The target, a PemK/MazF family toxin of a type II toxin-antitoxin system from Bacillota, had this sequence: MNHTEYNKVVKIGEEVWICDYRFNDIDNQPIRHVKPTKVMVVSNEELPSNKTVYYSEFHFRPFGKNGKPLAQVIAPYDNTGYRSLTGTSLNIFYDEKECVKHYKKQCKTIIIDFESAKESKMKYYDKKIAEIQNEMESLKGVLN

The starting binder was an antibody Fv: VH: QITLKESGPTLVKPTQTLTLTCTVSGFDLEDYLVHWIRQPPGKALEWLGVIYPDGRTLYNAAFMSRLTITKDNSKNQVVLTMNNMDPVDTATYYCARSTFVIRYMTYWGQGTLVTVSS VL: DIQMTQSPSSLSASVGDRVTITCKASQDIKRYFAWYQQKPGKAPKLLIYDTYYQHTGVPDRFSGSGYGTDFTFTISSLQPEDIATYFCQQNYRGRWTFGQGTKLEIK

The two are predicted to dock like this:
């Protein structure tokens, strides 16, 4: 969803559920990881002067234990450096169960991809170990 | 079973707009990246752009002024639109899938040849 | 942008030969690099990703090495079915760039 569509999806003052879990192997860090979280949609007119939010007219604030929005600012788009070139918008849901369902689907996708990458890397290391062992074996005759 | 298939016109006149559709199966477009790549006959592969799971796009700078990639997740379709076609744009056009973990094109369509001539 | 330069542009070798293809990046791309095989009339197929790792189903004779700007692809013992064009690709910082390709023929 581009930022024009994103700004039309929610209304200021609404309570929504957000999540995102995407992983990128660049610098061995995730692009963005946000567990299913209930938040308030807040106008950027109320954004503290020391905060910047790009590509949206609003930001998110999570709820504290007292049920009131915290001062913490959660940006709808990730726009930091390299990660903003491959970054993502947060997923928005009105229903907690739909947010959790989507988040679990993202988890399953990542697990499948990691399992494939794990297999390829293990094969590579097994090959390297065997190469070293064969080299050692080829030299045994020299010492005896 | 994961598949991608390109479809659209095979002949386009100069200055016309090319529209190609990539139809996917075996995965959801909301979970994966889809790229467009082209290959002029007998020449190198040329990356055109990508559409992300959330719909954000990134284009090769050489094409960004005339290139648009869109998708419809419910129809399993990714659409390439390329304005102002020229004979030098004659190529086989591919769509391909990648992920955030394995960031290379692991599944490709078979490609469709687009000829641009009068 | 990052340019990828392959060499040689073509080569001819006999079955059983060791084949080596190189690719140079115009700047440091660390290990964010891949090799593809493209047989005539077919789409490319991923062989090696992140410089070193064989993709699922890729025969053991295909390997890659390198880091930074200099990358090498090796076929340890050339087989008849390896007739293809081989492409390198970088994916550093969210951009994808292919090399020009190396056409491999059997003598």

The site combined a helical stretch of the target (K105 to K127), the segment R22 to D27, and a loop (Y82 to S89). Binder residues are marked HC (heavy chain) or LC (light chain), unmarked residues are the target's, and numbering is sequential along each chain. All structures and effects on binding came from computational prediction, and none was measured in a laboratory. Each mutant was built on and compared with the reference, the best design up to that point.

The predicted effect of HC T99I + HC V101W on binding was detrimental. In CDR-H3, HC I99 still lay against D113 but lacked threonine's hydrogen bond to it. HC W101 kept valine's contacts with F23, D113 and F114, but exchanged I110 for A117. Either the lost hydroxyl or the added bulk could have been responsible.

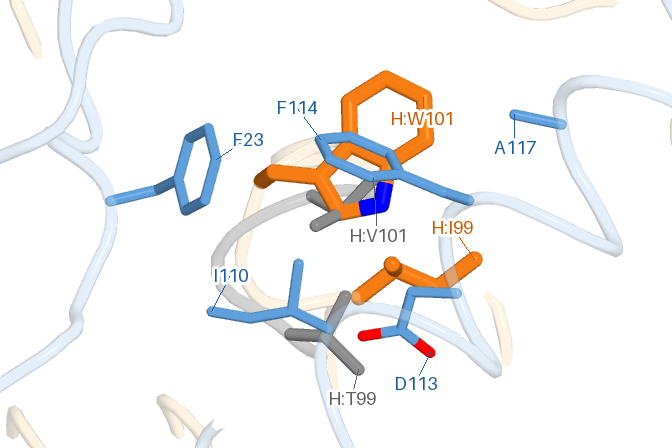
HC T99I + HC V101W beside F23, I110, D113 and F114, with old side chains gray, new ones orange and target residues blue. The close-ups each come from a single predicted structure, whose polar contacts are dashed; the text goes by what most predictions agree on, which may be fewer bonds.

The LC Y49R mutant's affinity was estimated to be lower than that of the reference. This framework tyrosine had rested against S120 and hydrogen-bonded to it. Arginine bonded to both S116 and S120 but gave up the packing, which suggested that polar contacts did not make up for the ring.

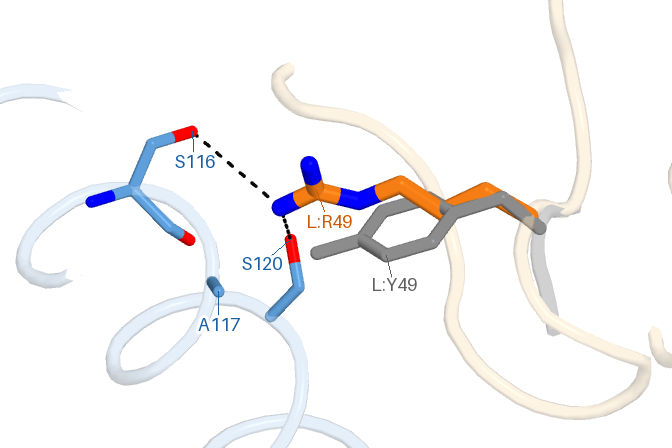
LC Y49R with target residues S116, A117 and S120.

The LC R93E mutant was expected to keep the affinity of the reference. The CDR-L3 arginine had leaned on Y82, whereas glutamate only grazed Y82 and R83. The arginine's contact was apparently dispensable, but the swap was not kept.

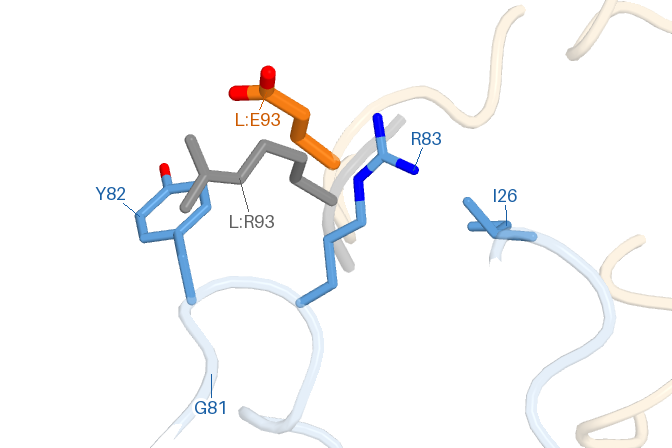
LC R93E with target residues I26, Y82 and R83.

In the model, LC R31K seemed binding-neutral. The CDR-L1 arginine had formed a salt bridge with D25, while lysine lost it and sat near the similarly charged K121. These contacts did not explain the lack of a penalty, and the reference stayed unchanged.

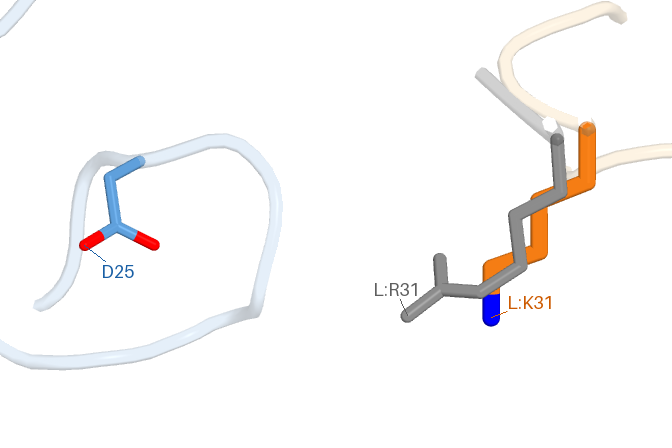
LC R31K with target residue D25.

The computed effect of HC I102D on binding was strongly detrimental. The CDR-H3 isoleucine had only brushed D113, S116 and A117, yet the mutant could not be placed reliably on the target. A carboxylate near D113 may have been repelled or costly to strip of water.

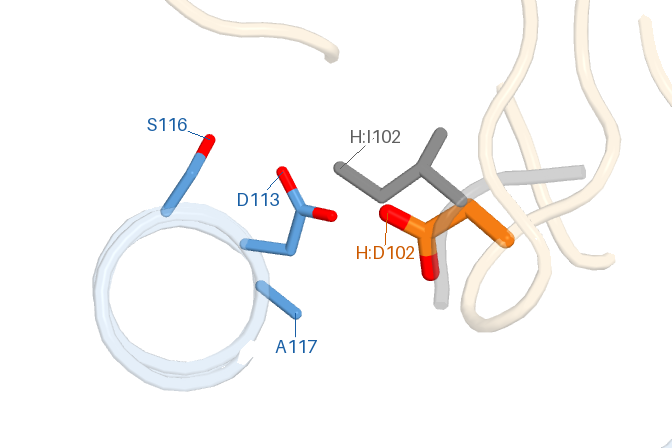
HC I102D with target residues D113, S116 and A117.

Affinity was estimated to be lower for HC Y32T than for the reference. The CDR-H1 tyrosine had covered T109, and the shorter threonine found no lasting partner. The salt bridges from HC E30 and HC D31 to K105 also disappeared, so the ring may have helped position its loop.

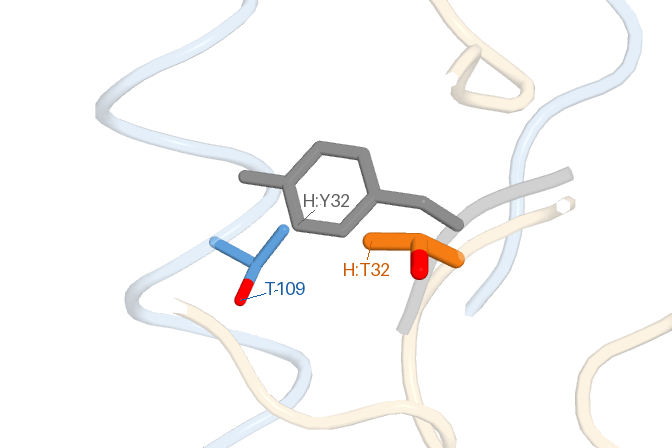
HC Y32T with target residue T109.

The LC R93L mutant was predicted to retain about the same affinity. Leucine gave up the packing against Y82 and merely skimmed I26, D27 and L85, while HC R103 gained a salt bridge with D25. Like glutamate here, it was not carried forward.

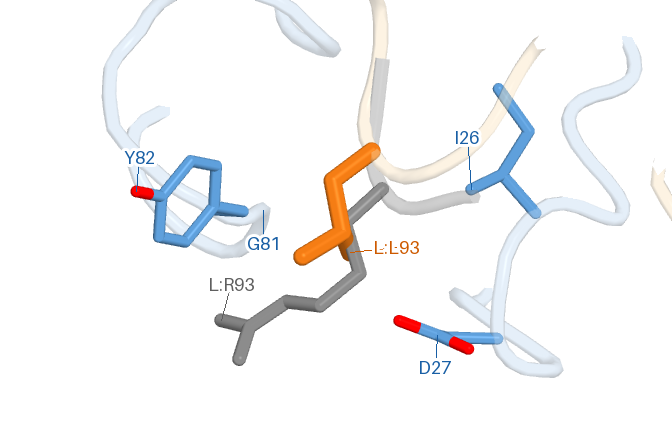
LC R93L with target residues I26, D27 and Y82.

As modelled, LC Y52W + LC Y53H seemed to hurt binding badly. Both CDR-L2 tyrosines had lain against Y124, with LC Y53 also meeting S120 and K121. The mutant gave no trustworthy arrangement of the complex. This patch may have depended on ring shape, although neither swap could be blamed alone.

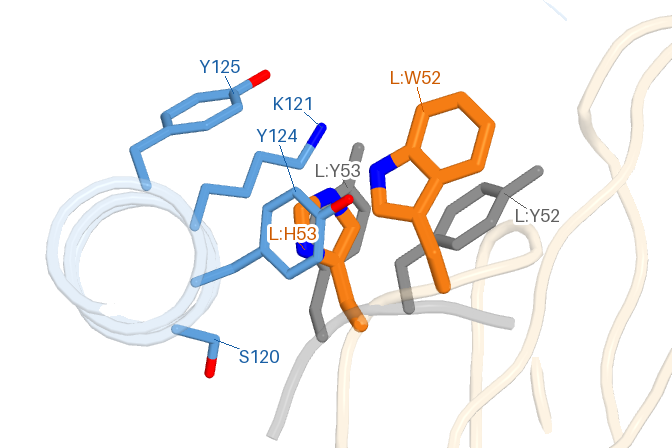
LC Y52W + LC Y53H with target residues S120, K121 and Y124.

The predicted effect of LC R93D on binding was favorable, and this mutant became the reference. Aspartate lost the Y82 contact and made no stable one of its own. Elsewhere, HC V101 gained a backbone hydrogen bond with F23, LC R31 settled against I26, and LC Y32 bonded to D27. Since glutamate and leucine had been neutral, charge alone was an unlikely explanation. The short aspartate may instead have influenced how neighboring loops sat.

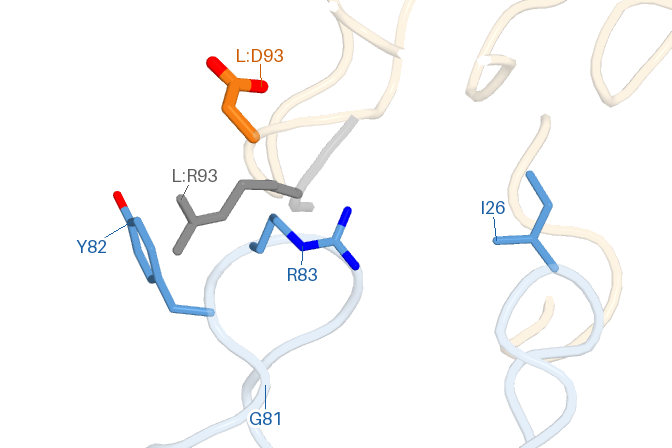
LC R93D with target residues I26, Y82 and R83.

The HC D54S mutant's estimated affinity fell below that of the new reference. The CDR-H2 aspartate had hydrogen-bonded to both the backbone and the side chain of S89. Serine offered only a backbone bond with M1, apparently a poor substitute for the carboxylate's hold on the loop.

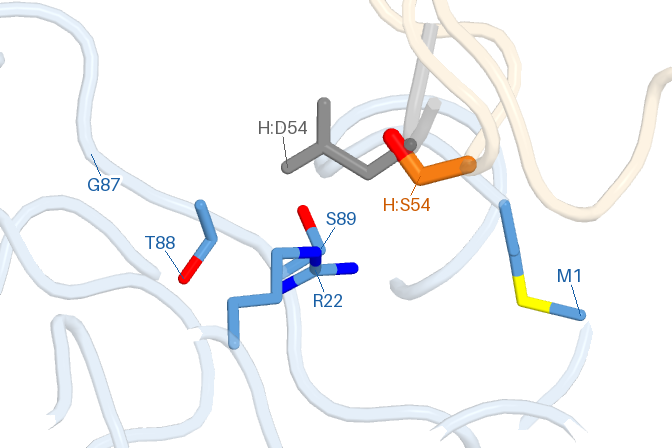
HC D54S with target residues M1, T88 and S89.

The LC Y32W mutant was expected to lose affinity. Tryptophan preserved this CDR-L1 position's packing against I26 and R83, but not tyrosine's hydrogen bonds to D27 and R83. HC V101 also lost hold of F23, and HC R103 of N24, suggesting that the larger ring disturbed CDR-H3.

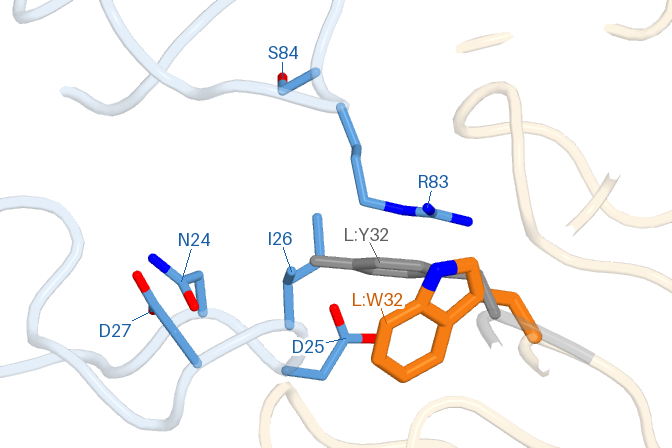
LC Y32W with target residues N24, I26, D27 and R83.

In the prediction, HC D31L + LC Y92W seemed to help binding, and both swaps entered the reference. In CDR-H1, leucine gave up a salt bridge with K105 but lay along K105 and Q106, whose side chains offer nonpolar stems. In CDR-L3, where tyrosine had scarcely reached R83, tryptophan packed against it and added a hydrogen bond through its own backbone. The two contributions could not be separated.

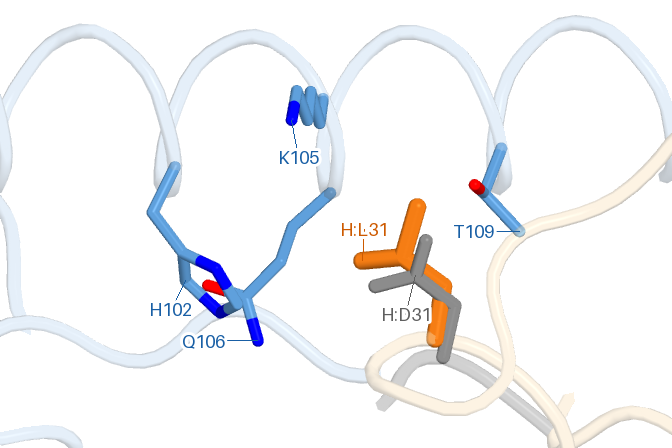
HC D31L with target residues K105, Q106 and T109.

The computed effect of LC Y32Q on binding was neutral, and tyrosine was retained. Glutamine stayed against I26 but lost the packing and hydrogen bonds that tyrosine now made with Y82 and R83. This suggested that tryptophan's earlier penalty owed more to bulk than to missing bonds, although the reference had since changed.

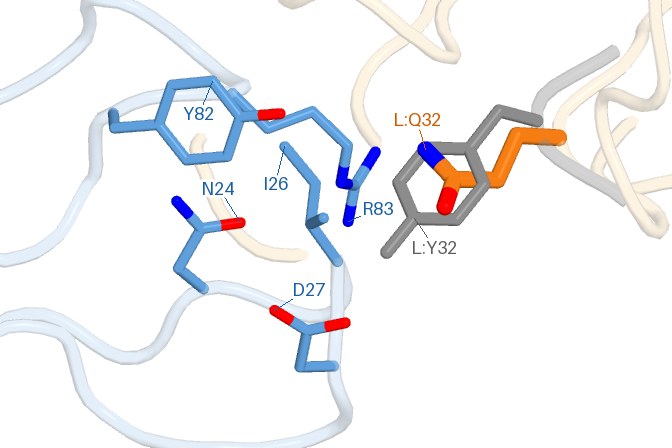
LC Y32Q with target residues I26, Y82 and R83.

The affinity of HC L31A + LC Y49F was estimated to be lower than that of the reference. Alanine touched T109 in place of K105 and Q106, while phenylalanine met S120 as tyrosine had. HC V101 also lost its packing against F23. Less nonpolar coverage was a plausible cause, but neither swap was tested alone.

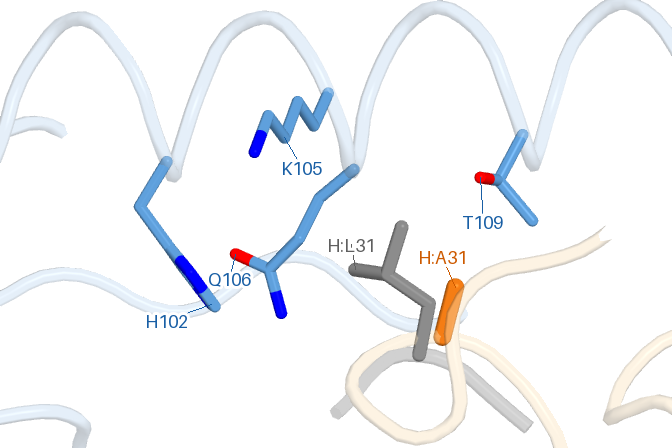
HC L31A with target residues K105, Q106 and T109.

The HC I102S mutant was predicted to lose affinity. Isoleucine had lightly touched D113 and S116, and serine made no persistent contact. Taken with the aspartate result, this pointed to a need for nonpolar bulk, perhaps to support the shape of CDR-H3.

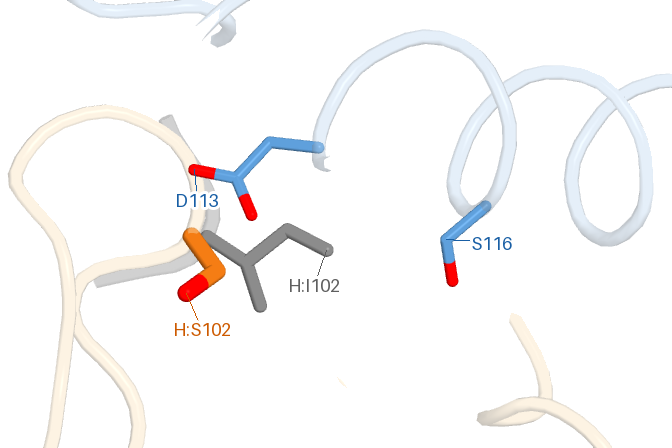
HC I102S with target residues D113 and S116.

As modelled, HC R56Y seemed to help binding, and it joined the reference. The CDR-H2 arginine had engaged Y77 and the backbone of G87. Tyrosine instead lay across T86, G87 and T88 and hydrogen-bonded to the T86 backbone. A flat ring probably suited the main chain left exposed by glycine. Packing also grew in CDR-H3, where HC V101 reached D25 and I110, and HC I102 met D113.

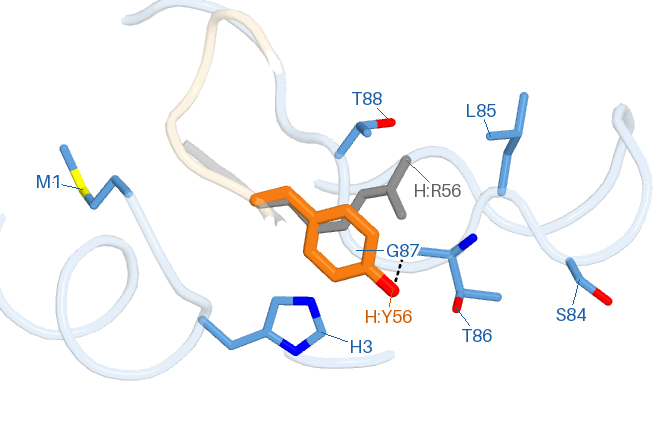
HC R56Y with target residues T86, G87 and T88.

The predicted effect of LC Y53E on binding was strongly detrimental. Tyrosine had packed against K121 and Y124, and glutamate replaced those contacts with a salt bridge to K121. The charge pair apparently could not repay the loss of aromatic surface.

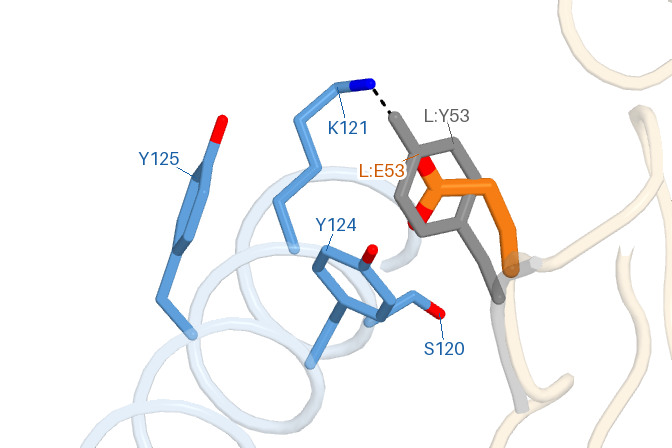
LC Y53E with target residues S120, K121 and Y124.

The best design overall carried HC D31L + HC R56Y + LC Y92W + LC R93D. It was predicted to bind far better than the start, and its interface was modelled with confidence.

Its sequence was: VH: QITLKESGPTLVKPTQTLTLTCTVSGFDLELYLVHWIRQPPGKALEWLGVIYPDGYTLYNAAFMSRLTITKDNSKNQVVLTMNNMDPVDTATYYCARSTFVIRYMTYWGQGTLVTVSS VL: DIQMTQSPSSLSASVGDRVTITCKASQDIKRYFAWYQQKPGKAPKLLIYDTYYQHTGVPDRFSGSGYGTDFTFTISSLQPEDIATYFCQQNWDGRWTFGQGTKLEIK

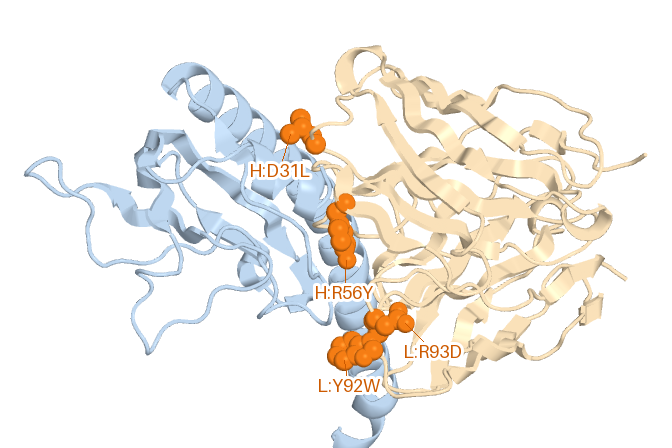
The whole final complex, with the target pale blue, the binder pale orange and side chains that differ from the start as orange spheres.

Against this target, the predictions favored a compact, largely nonpolar CDR-H3: HC V101 among F23, I110 and F114, a hydrophobic residue at HC 102, and the HC T99 hydroxyl bonded to D113. Along the helical stretch they favored aromatic rings, with HC Y32 on T109, LC Y49 on S120, and LC Y52 and LC Y53 on Y124. The loop from T86 to S89 was best served by aspartate at HC 54 and tyrosine at HC 56. Leucine at HC 31 and tryptophan at LC 92 were favored as a pair, and aspartate at LC 93 apparently helped indirectly.

The predictions argued most strongly against acidic residues at HC 102 or LC 53 and against the paired swap LC Y52W + LC Y53H. They also disfavored serine at HC 54 or HC 102, threonine at HC 32, and tryptophan at LC 32. At LC 49 and LC 53, trading a packed ring for new hydrogen bonds or a salt bridge lowered the expected affinity.